# Fitting a helical minibinder to an AraC-type DNA-binding domain

The site poses a problem of mixed chemistry: aromatic and aliphatic side chains lie beside a loop with exposed backbone, flanked by charges of both signs. A binder must cover the nonpolar surface without stranding polar groups. The target is the DNA-binding helix-turn-helix domain of an AraC-type transcriptional regulator from Synechococcaceae.

Target sequence: MQIIVKVREYFGLHFQESIDLSQLPALLGISQDCLDLSFMQARGISLSQALQEFRLNKLFAALTDQPRQGLGHAIEACGLSQTKGVVAQFEHAFGIEMPLFMLTCRRAADDRLFRQDHPNSDALVLPT

Starting minibinder, 73 residues: SELDRMAKAIKGTADVAQKFPGGKDNLRLKTLELLHHVLDRREETAEGAEREYIKALMKAAEEAMAAIRELMQ

Computed backbone of the complex, before any changes:
């Protein structure tokens, strides 16, 4: 469990840039065999797959937070600019087509802005 | 329509989770939670048949999320 936390922390600091996974054991102060075995036992996926999933989760969060930014900009900011088929991978992972996802994110963001400007909006909802 | 596309996404996400459990279940939960949230907000101002459709979609999303959480245990 401690190794998983260290890997997640390292991904959190560096996911936007190139990561050489072959250097990760030395950077974490553990052997390659220890890292590979412990991580596979805890997560059931490879380090490479875990990094890609981490970046796709960051893309999800980036788009929900700022849904009107350019999609290409968000992809680059999440370290995914060199990944082939990012949109297809995202759609497969999250089970939603990207255009609908972006529209849904914009709807959610508009609701947050409305509630910031009208702090009593929950008190204004009439029962029906 | 937008609601029809959301319905397709909810059904598609639920169908994939049931056929291929594990792996991506937590990612699909995030999608369903987002869709449910937006549907819930839209239901507050919807009327008539549209409101009933939104309620049905929300129920479908809730059932899908519950089923996925059960598979993750």
């Amino acid at each position: 469990m401690q190794i998983i936390v260290k890997v997640r922390e390292y991904f959190g600091l560096h996911f936007q840039e190139s990561i050489d996974l072959s250097q990760l054991p030395a950077l974490l102060g553990i052997s390659q065999d220890c890292l590979d075995l412990s991580f596979m036992q805890a997560r059931g996926i490879s380090l490479s797959q875990a990094l890609q999933e981490f970046r796709l989760n960051k893309l999800f969060a980036a788009l929900t937070d700022q849904p009107r930014q350019g999609l290409g900009h968000a992809i680059e900011a999440c370290g995914l600019s060199q990944t082939k088929g990012v949109v297809a991978q995202f759609e497969h992972a999250f089970g939603i087509e990207m255009p609908l996802f972006m529209l849904t994110c914009r709807r959610a963001a508009d609701d947050r802005l409305f509630r910031q400007d009208h702090p009593n909006s929950d008190a204004l909802v009439l029962p029906t | 329509s937008e609601l029809d596309r959301m319905a397709k996404a909810i059904k598609g996400t639920a169908d994939v989770a049931q056929k291929f459990p594990g792996g991506k279940d937590n990612l699909r939960l995030k999608t369903l939670e987002l869709l449910h949230h937006v549907l819930d907000r839209r239901e507050e101002t919807a009327e008539g048949a549209e409101r009933e459709y939104i309620k049905a979609l929300m129920k479908a999303a809730e059932e899908a999320m519950a089923a996925i959480r059960e598979l993750m245990q």

All structures and binding effects here are computed, and would need experiments to confirm them. Every replacement is in the binder, and each mutant is built from and compared with the current lead, initially the starting design.

## The contact face of helix 2

The first mutant combines L35Y and E44L. Binder Leu35 rests against target Ile96, while Glu44 has no steady partner. Predicted affinity decreases sharply. Tyr35 meets target Thr104 instead, Leu44 stays unengaged, and contacts along helix 1 rearrange. The ring may fit poorly, although the two effects cannot be separated.

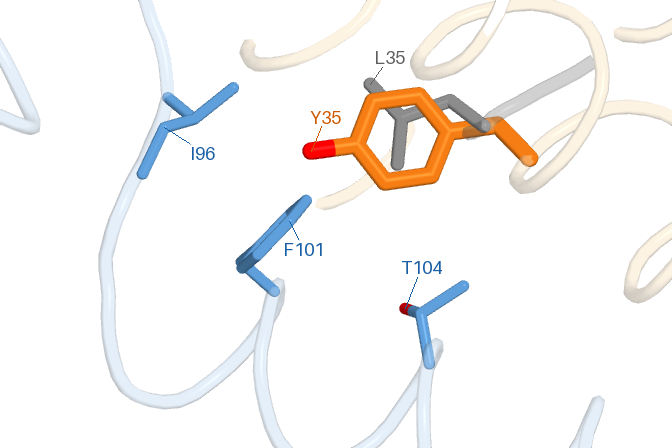
L35Y near target Ile96, Phe101 and Thr104, with the old side chain gray, the new one orange and target residues blue. The close-ups each come from a single predicted structure, whose polar contacts are dashed; some don't hold up in repeat predictions, and the text doesn't count them.

L27W replaces a leucine lying against target Glu53, Ala93 and Phe94. It is computed to be strongly unfavorable. No reliable binding arrangement emerges, perhaps because the indole is too bulky for this space.

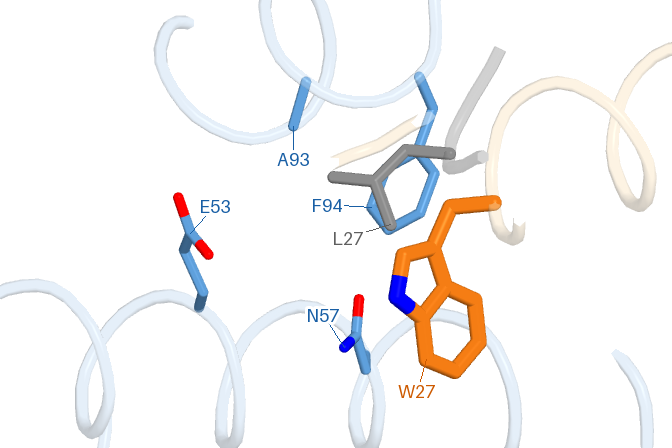
L27W near target Glu53, Asn57, Ala93 and Phe94.

L34F changes a leucine that contacts target Phe101 and Thr104. Predicted affinity increases, and this mutant becomes the current lead. Phe34 keeps those partners and also reaches target Phe60, Thr64 and Cys105. Its broad ring probably fills a largely nonpolar hollow that leucine only partly occupies.

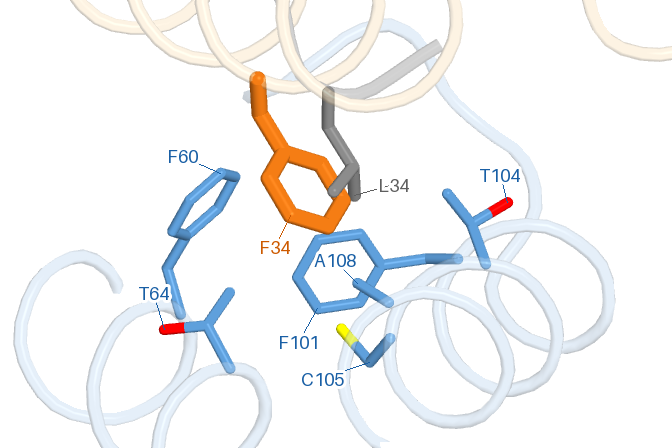
L34F among target Phe60, Thr64, Phe101, Thr104 and Cys105.

D25Y and D40E alter two aspartates with no lasting target contact. Predicted affinity is essentially unchanged, and neither is kept. The new residues also find no partner, which likely explains the indifference.

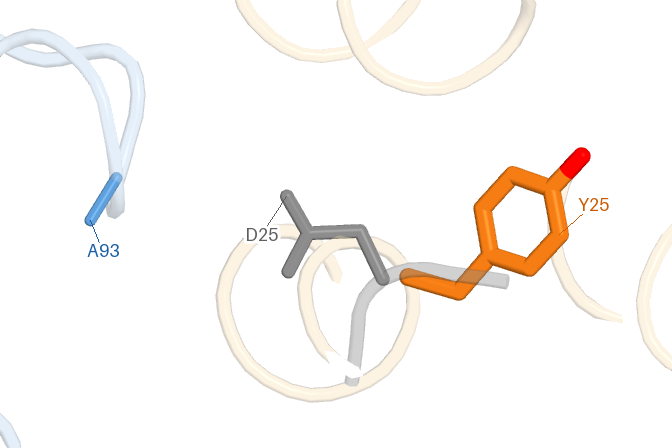
D25Y near target Ala93.

D25Y next appears with F34R, which replaces the ring between target Phe60, Phe101 and their neighbors. The pair is expected to hurt badly, and the complex cannot be modelled with confidence. Since Tyr25 is tolerated in the previous mutant, Arg34 is the likelier cause: burying its charge in a nonpolar hollow would be costly.

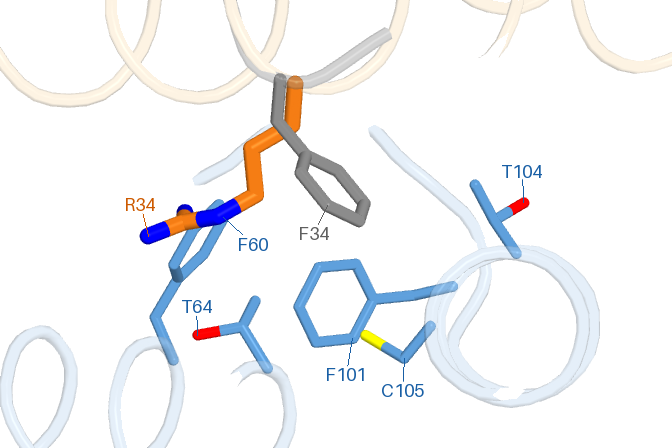
F34R, overlaid on the earlier design's pose, with target Phe60, Thr64, Phe101, Thr104 and Cys105.

## Around the target's 92–96 segment

L27A and R28Y change the leucine beside target Phe94 and an arginine that hydrogen-bonds to the backbone of target His92 and Ala93. A large decrease in predicted affinity follows, with no dependable pose. Alanine offers less surface, and tyrosine cannot reproduce arginine's array of hydrogen-bond donors; either loss could matter.

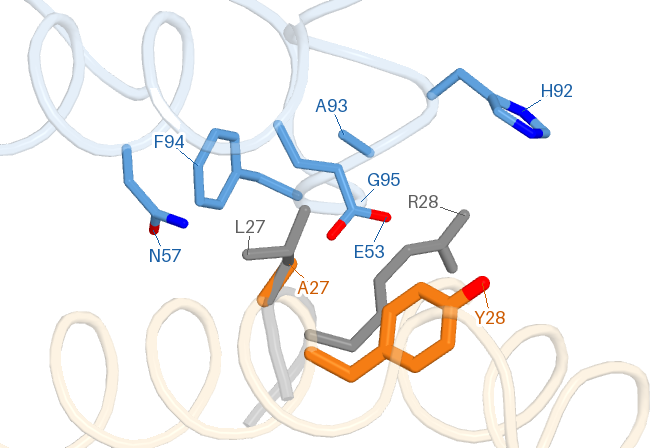
L27A and R28Y, overlaid on the earlier design's pose, near target Glu53 and His92 to Gly95.

T13V and K24F involve a helix 1 threonine that grazes target Phe94 and Gly95, and a loop lysine without a steady partner. Together they are computed to be favorable, and both enter the current lead. Val13 settles against target Gly95, and Phe24 against His92 and Ala93. Binder Ala9 and Phe20 also gain contacts. Added nonpolar coverage is a plausible reason, though neither replacement can be credited alone.

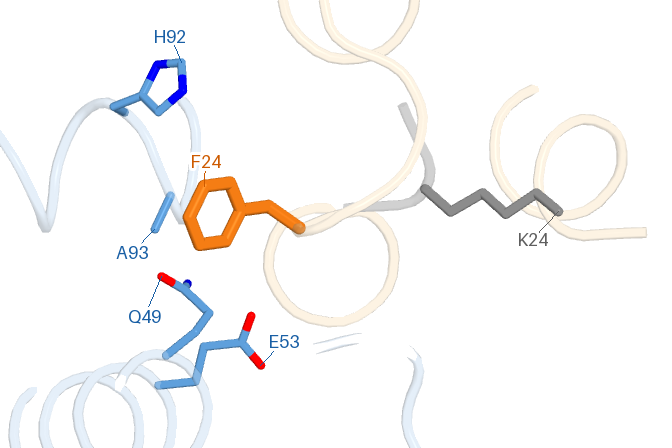
K24F, with the old binder overlaid on the new pose, near target Gln49, Glu53, His92 and Ala93.

G12P and F24M replace a glycine just brushing target Gly95 and the ring on target His92 and Ala93. Predicted affinity decreases steeply. Pro12 makes no steady contact, Met24 only skims the ring's former partners, and binder Ala9 leaves target Ile96. Proline may distort helix 1, while flexible methionine may cover the patch less well.

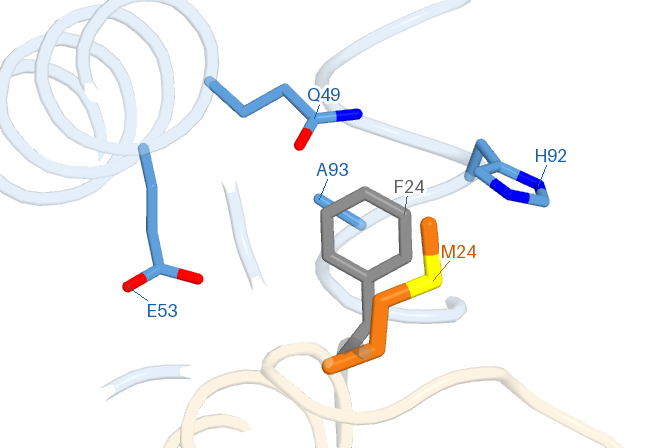
F24M near target Gln49, Glu53, His92 and Ala93.

## Polar positions along helix 2

K30E reverses the charge of a lysine that hydrogen-bonds to target Asn57 and lies against Phe60. The replacement is expected to hurt binding. Glu30 still touches Phe60 but loses the hydrogen bond, suggesting that a long donor side chain suits this pose better than a carboxylate.

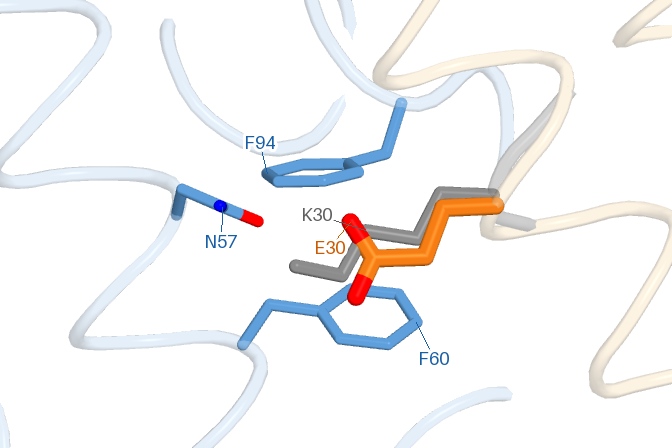
K30E with target Asn57, Phe60 and Phe94.

R41Q replaces an arginine that has a backbone hydrogen bond with target Arg115 and sits near its like charge. The computed effect is neutral, so Arg41 stays. Gln41 preserves the bond and removes the charge pairing, which may have cost little if water screens it.

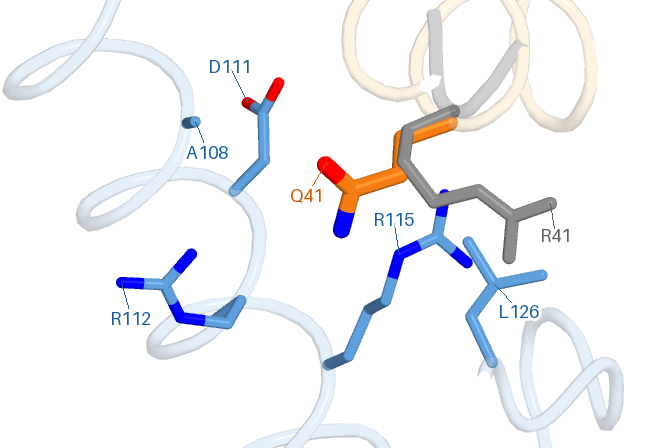
R41Q near target Ala108, Asp111, Arg112 and Arg115.

## The binder loop and its neighboring helices

F24N and R28Y remove the ring on target His92 and Ala93 and the arginine bonded to their backbone. This mutant is computed to be highly unfavorable, and its placement is uncertain. Losing nonpolar cover and hydrogen bonds together may leave this end unanchored.

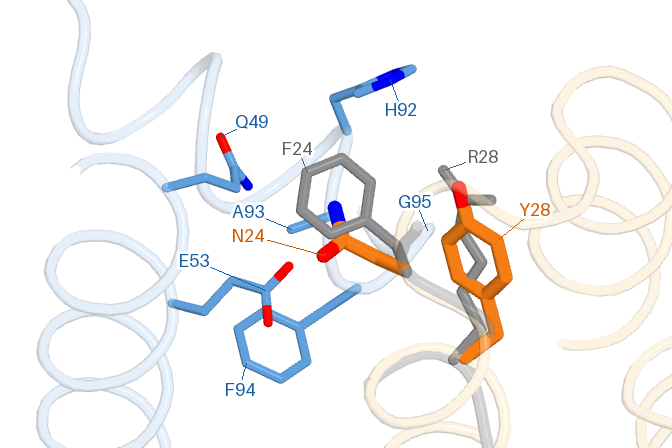
F24N and R28Y, overlaid on the earlier design's pose, near target Glu53 and His92 to Gly95.

R28I and L35K change that same arginine and the leucine against target Ile96. Predicted affinity decreases greatly, and no credible pose is found. Isoleucine's side chain cannot donate hydrogen bonds, and lysine brings charge to a nonpolar contact, so either could be responsible.

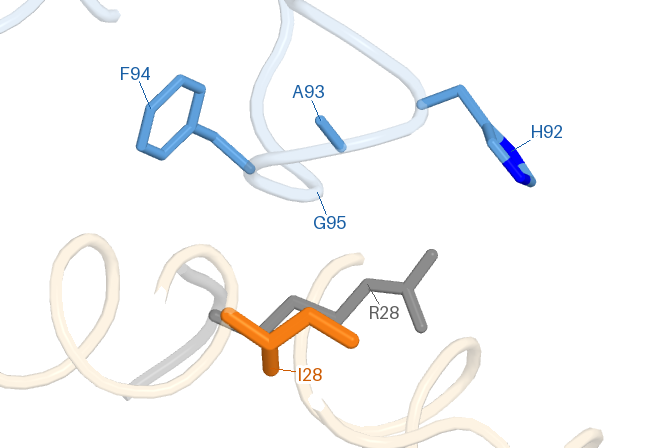
R28I, overlaid on the earlier design's pose, beside target His92, Ala93, Phe94 and Gly95.

F24Y adds a hydroxyl to the ring covering target His92 and Ala93. Predicted affinity holds about level, and Phe24 is retained. Tyr24 keeps both contacts and reaches target Glu53, suggesting that the ring matters more than the hydroxyl.

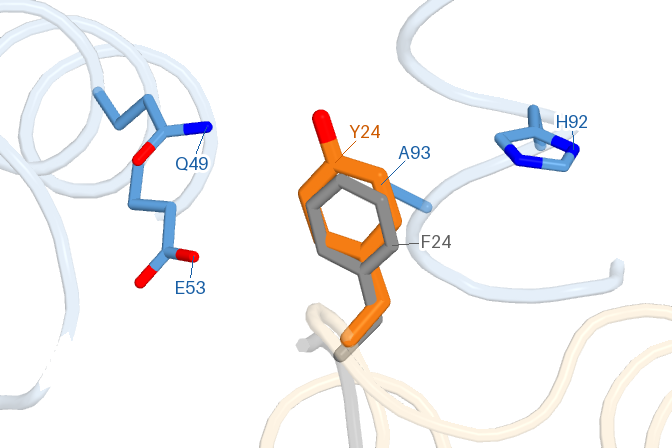
F24Y with target Gln49, Glu53, His92 and Ala93.

F24E and R28A again replace both residues engaging target His92 and Ala93. They are expected to hurt substantially. Glu24 makes only a glancing contact with target Arg8, and Ala28 with Ala93 and Phe94, while binder Phe20 leaves His92. A new salt bridge from binder Asp25 to target Arg43 apparently cannot make up for the lost packing and hydrogen bonds.

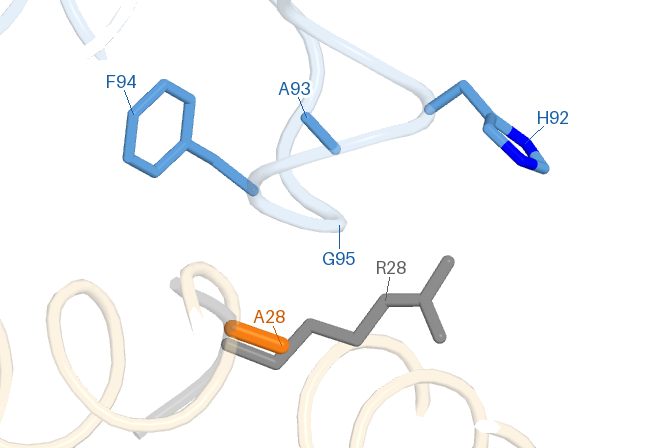
R28A beside target His92, Ala93, Phe94 and Gly95.

A14L and L27E change an alanine with no steady target contact and the leucine against target Glu53, Ala93 and Phe94. Predicted affinity increases, and the pair joins the current lead. The binder shifts: Glu27 lies against target Phe60 and Phe94, while Leu14 remains unengaged. Binder Met6, Val16 and Phe24 gain target Leu100, Phe94 and Asn57 respectively, as contacts with His92 are lost. The new seating may account for the gain, but the contacts do not reveal which replacement drives it or why glutamate is accepted.

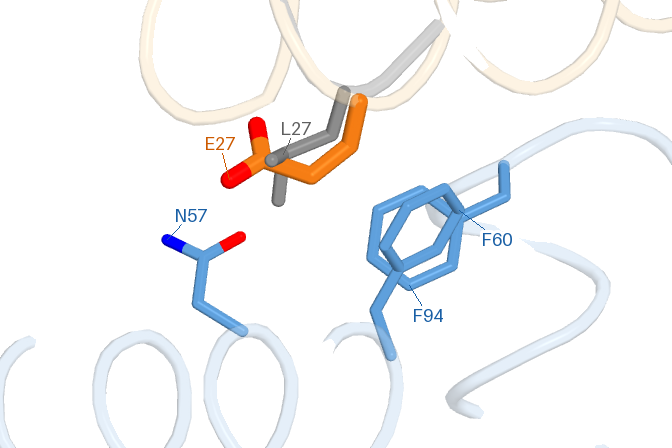
L27E, with the old binder overlaid on the new pose, near target Asn57, Phe60 and Phe94.

E2Y and L35W replace a glutamate salt-bridged to target Arg107 and the leucine touching target Ile96 and Thr104. The combination is computed to be very unfavorable and yields no trustworthy pose. Tyrosine gives up the ion pair and tryptophan may crowd the interface; their shares are unresolved.

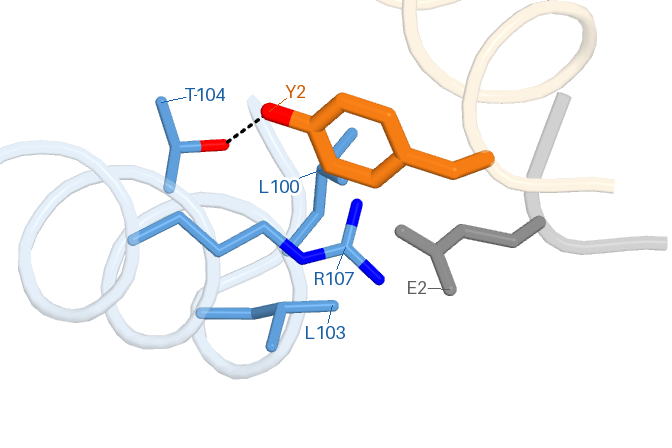
E2Y near target Leu100, Leu103, Thr104 and Arg107.

## The assembled interface

The best design carries T13V, A14L, K24F, L27E and L34F. Its predicted affinity is far above that of the start, and its interface is modelled with confidence.

Final sequence: SELDRMAKAIKGVLDVAQKFPGGFDNERLKTLEFLHHVLDRREETAEGAEREYIKALMKAAEEAMAAIRELMQ

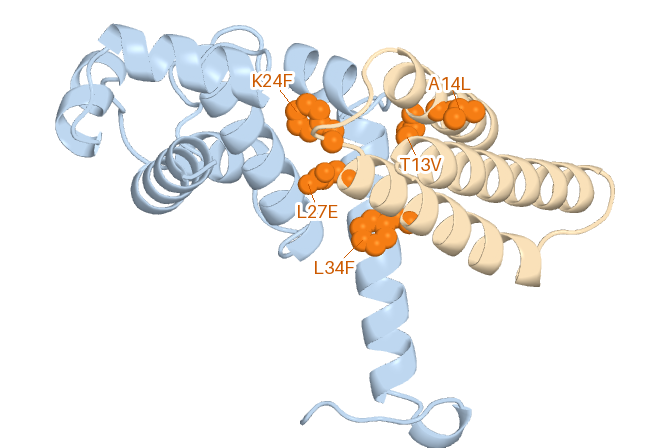
The final complex, with the target pale blue, the binder pale orange and side chains that differ from the start as orange spheres.

The predictions favor aromatic rings at two binder positions. Phenylalanine at 34 has the clearest support and ends up against target Thr64, Cys105 and Ala108. At 24, phenylalanine covers target Glu53, Leu56, Asn57, Ala93 and Phe94, and tyrosine scores similarly before the pose shifts. Between these patches, the favored design uses modest nonpolar side chains: Val13 on target Gly95, and Leu35 on Ile96 and Thr104.

Among polar binder residues, the predictions favor keeping Arg28 for the target's Ala93 backbone and Glu2 for target Arg107, although both are tested only in paired replacements. Lysine is preferred to glutamate at 30, even though its bond to target Asn57 is absent from the final model. Glutamate at 27 is supported only alongside Leu14, while positions 25, 40 and 41 appear tolerant of the changes tried.

The predictions argue against tryptophan at 27 and a positive charge at 34. With less certainty, because each comes paired with another change, they also disfavor proline at 12, losing the ring at 24, and bulky or charged side chains at 35.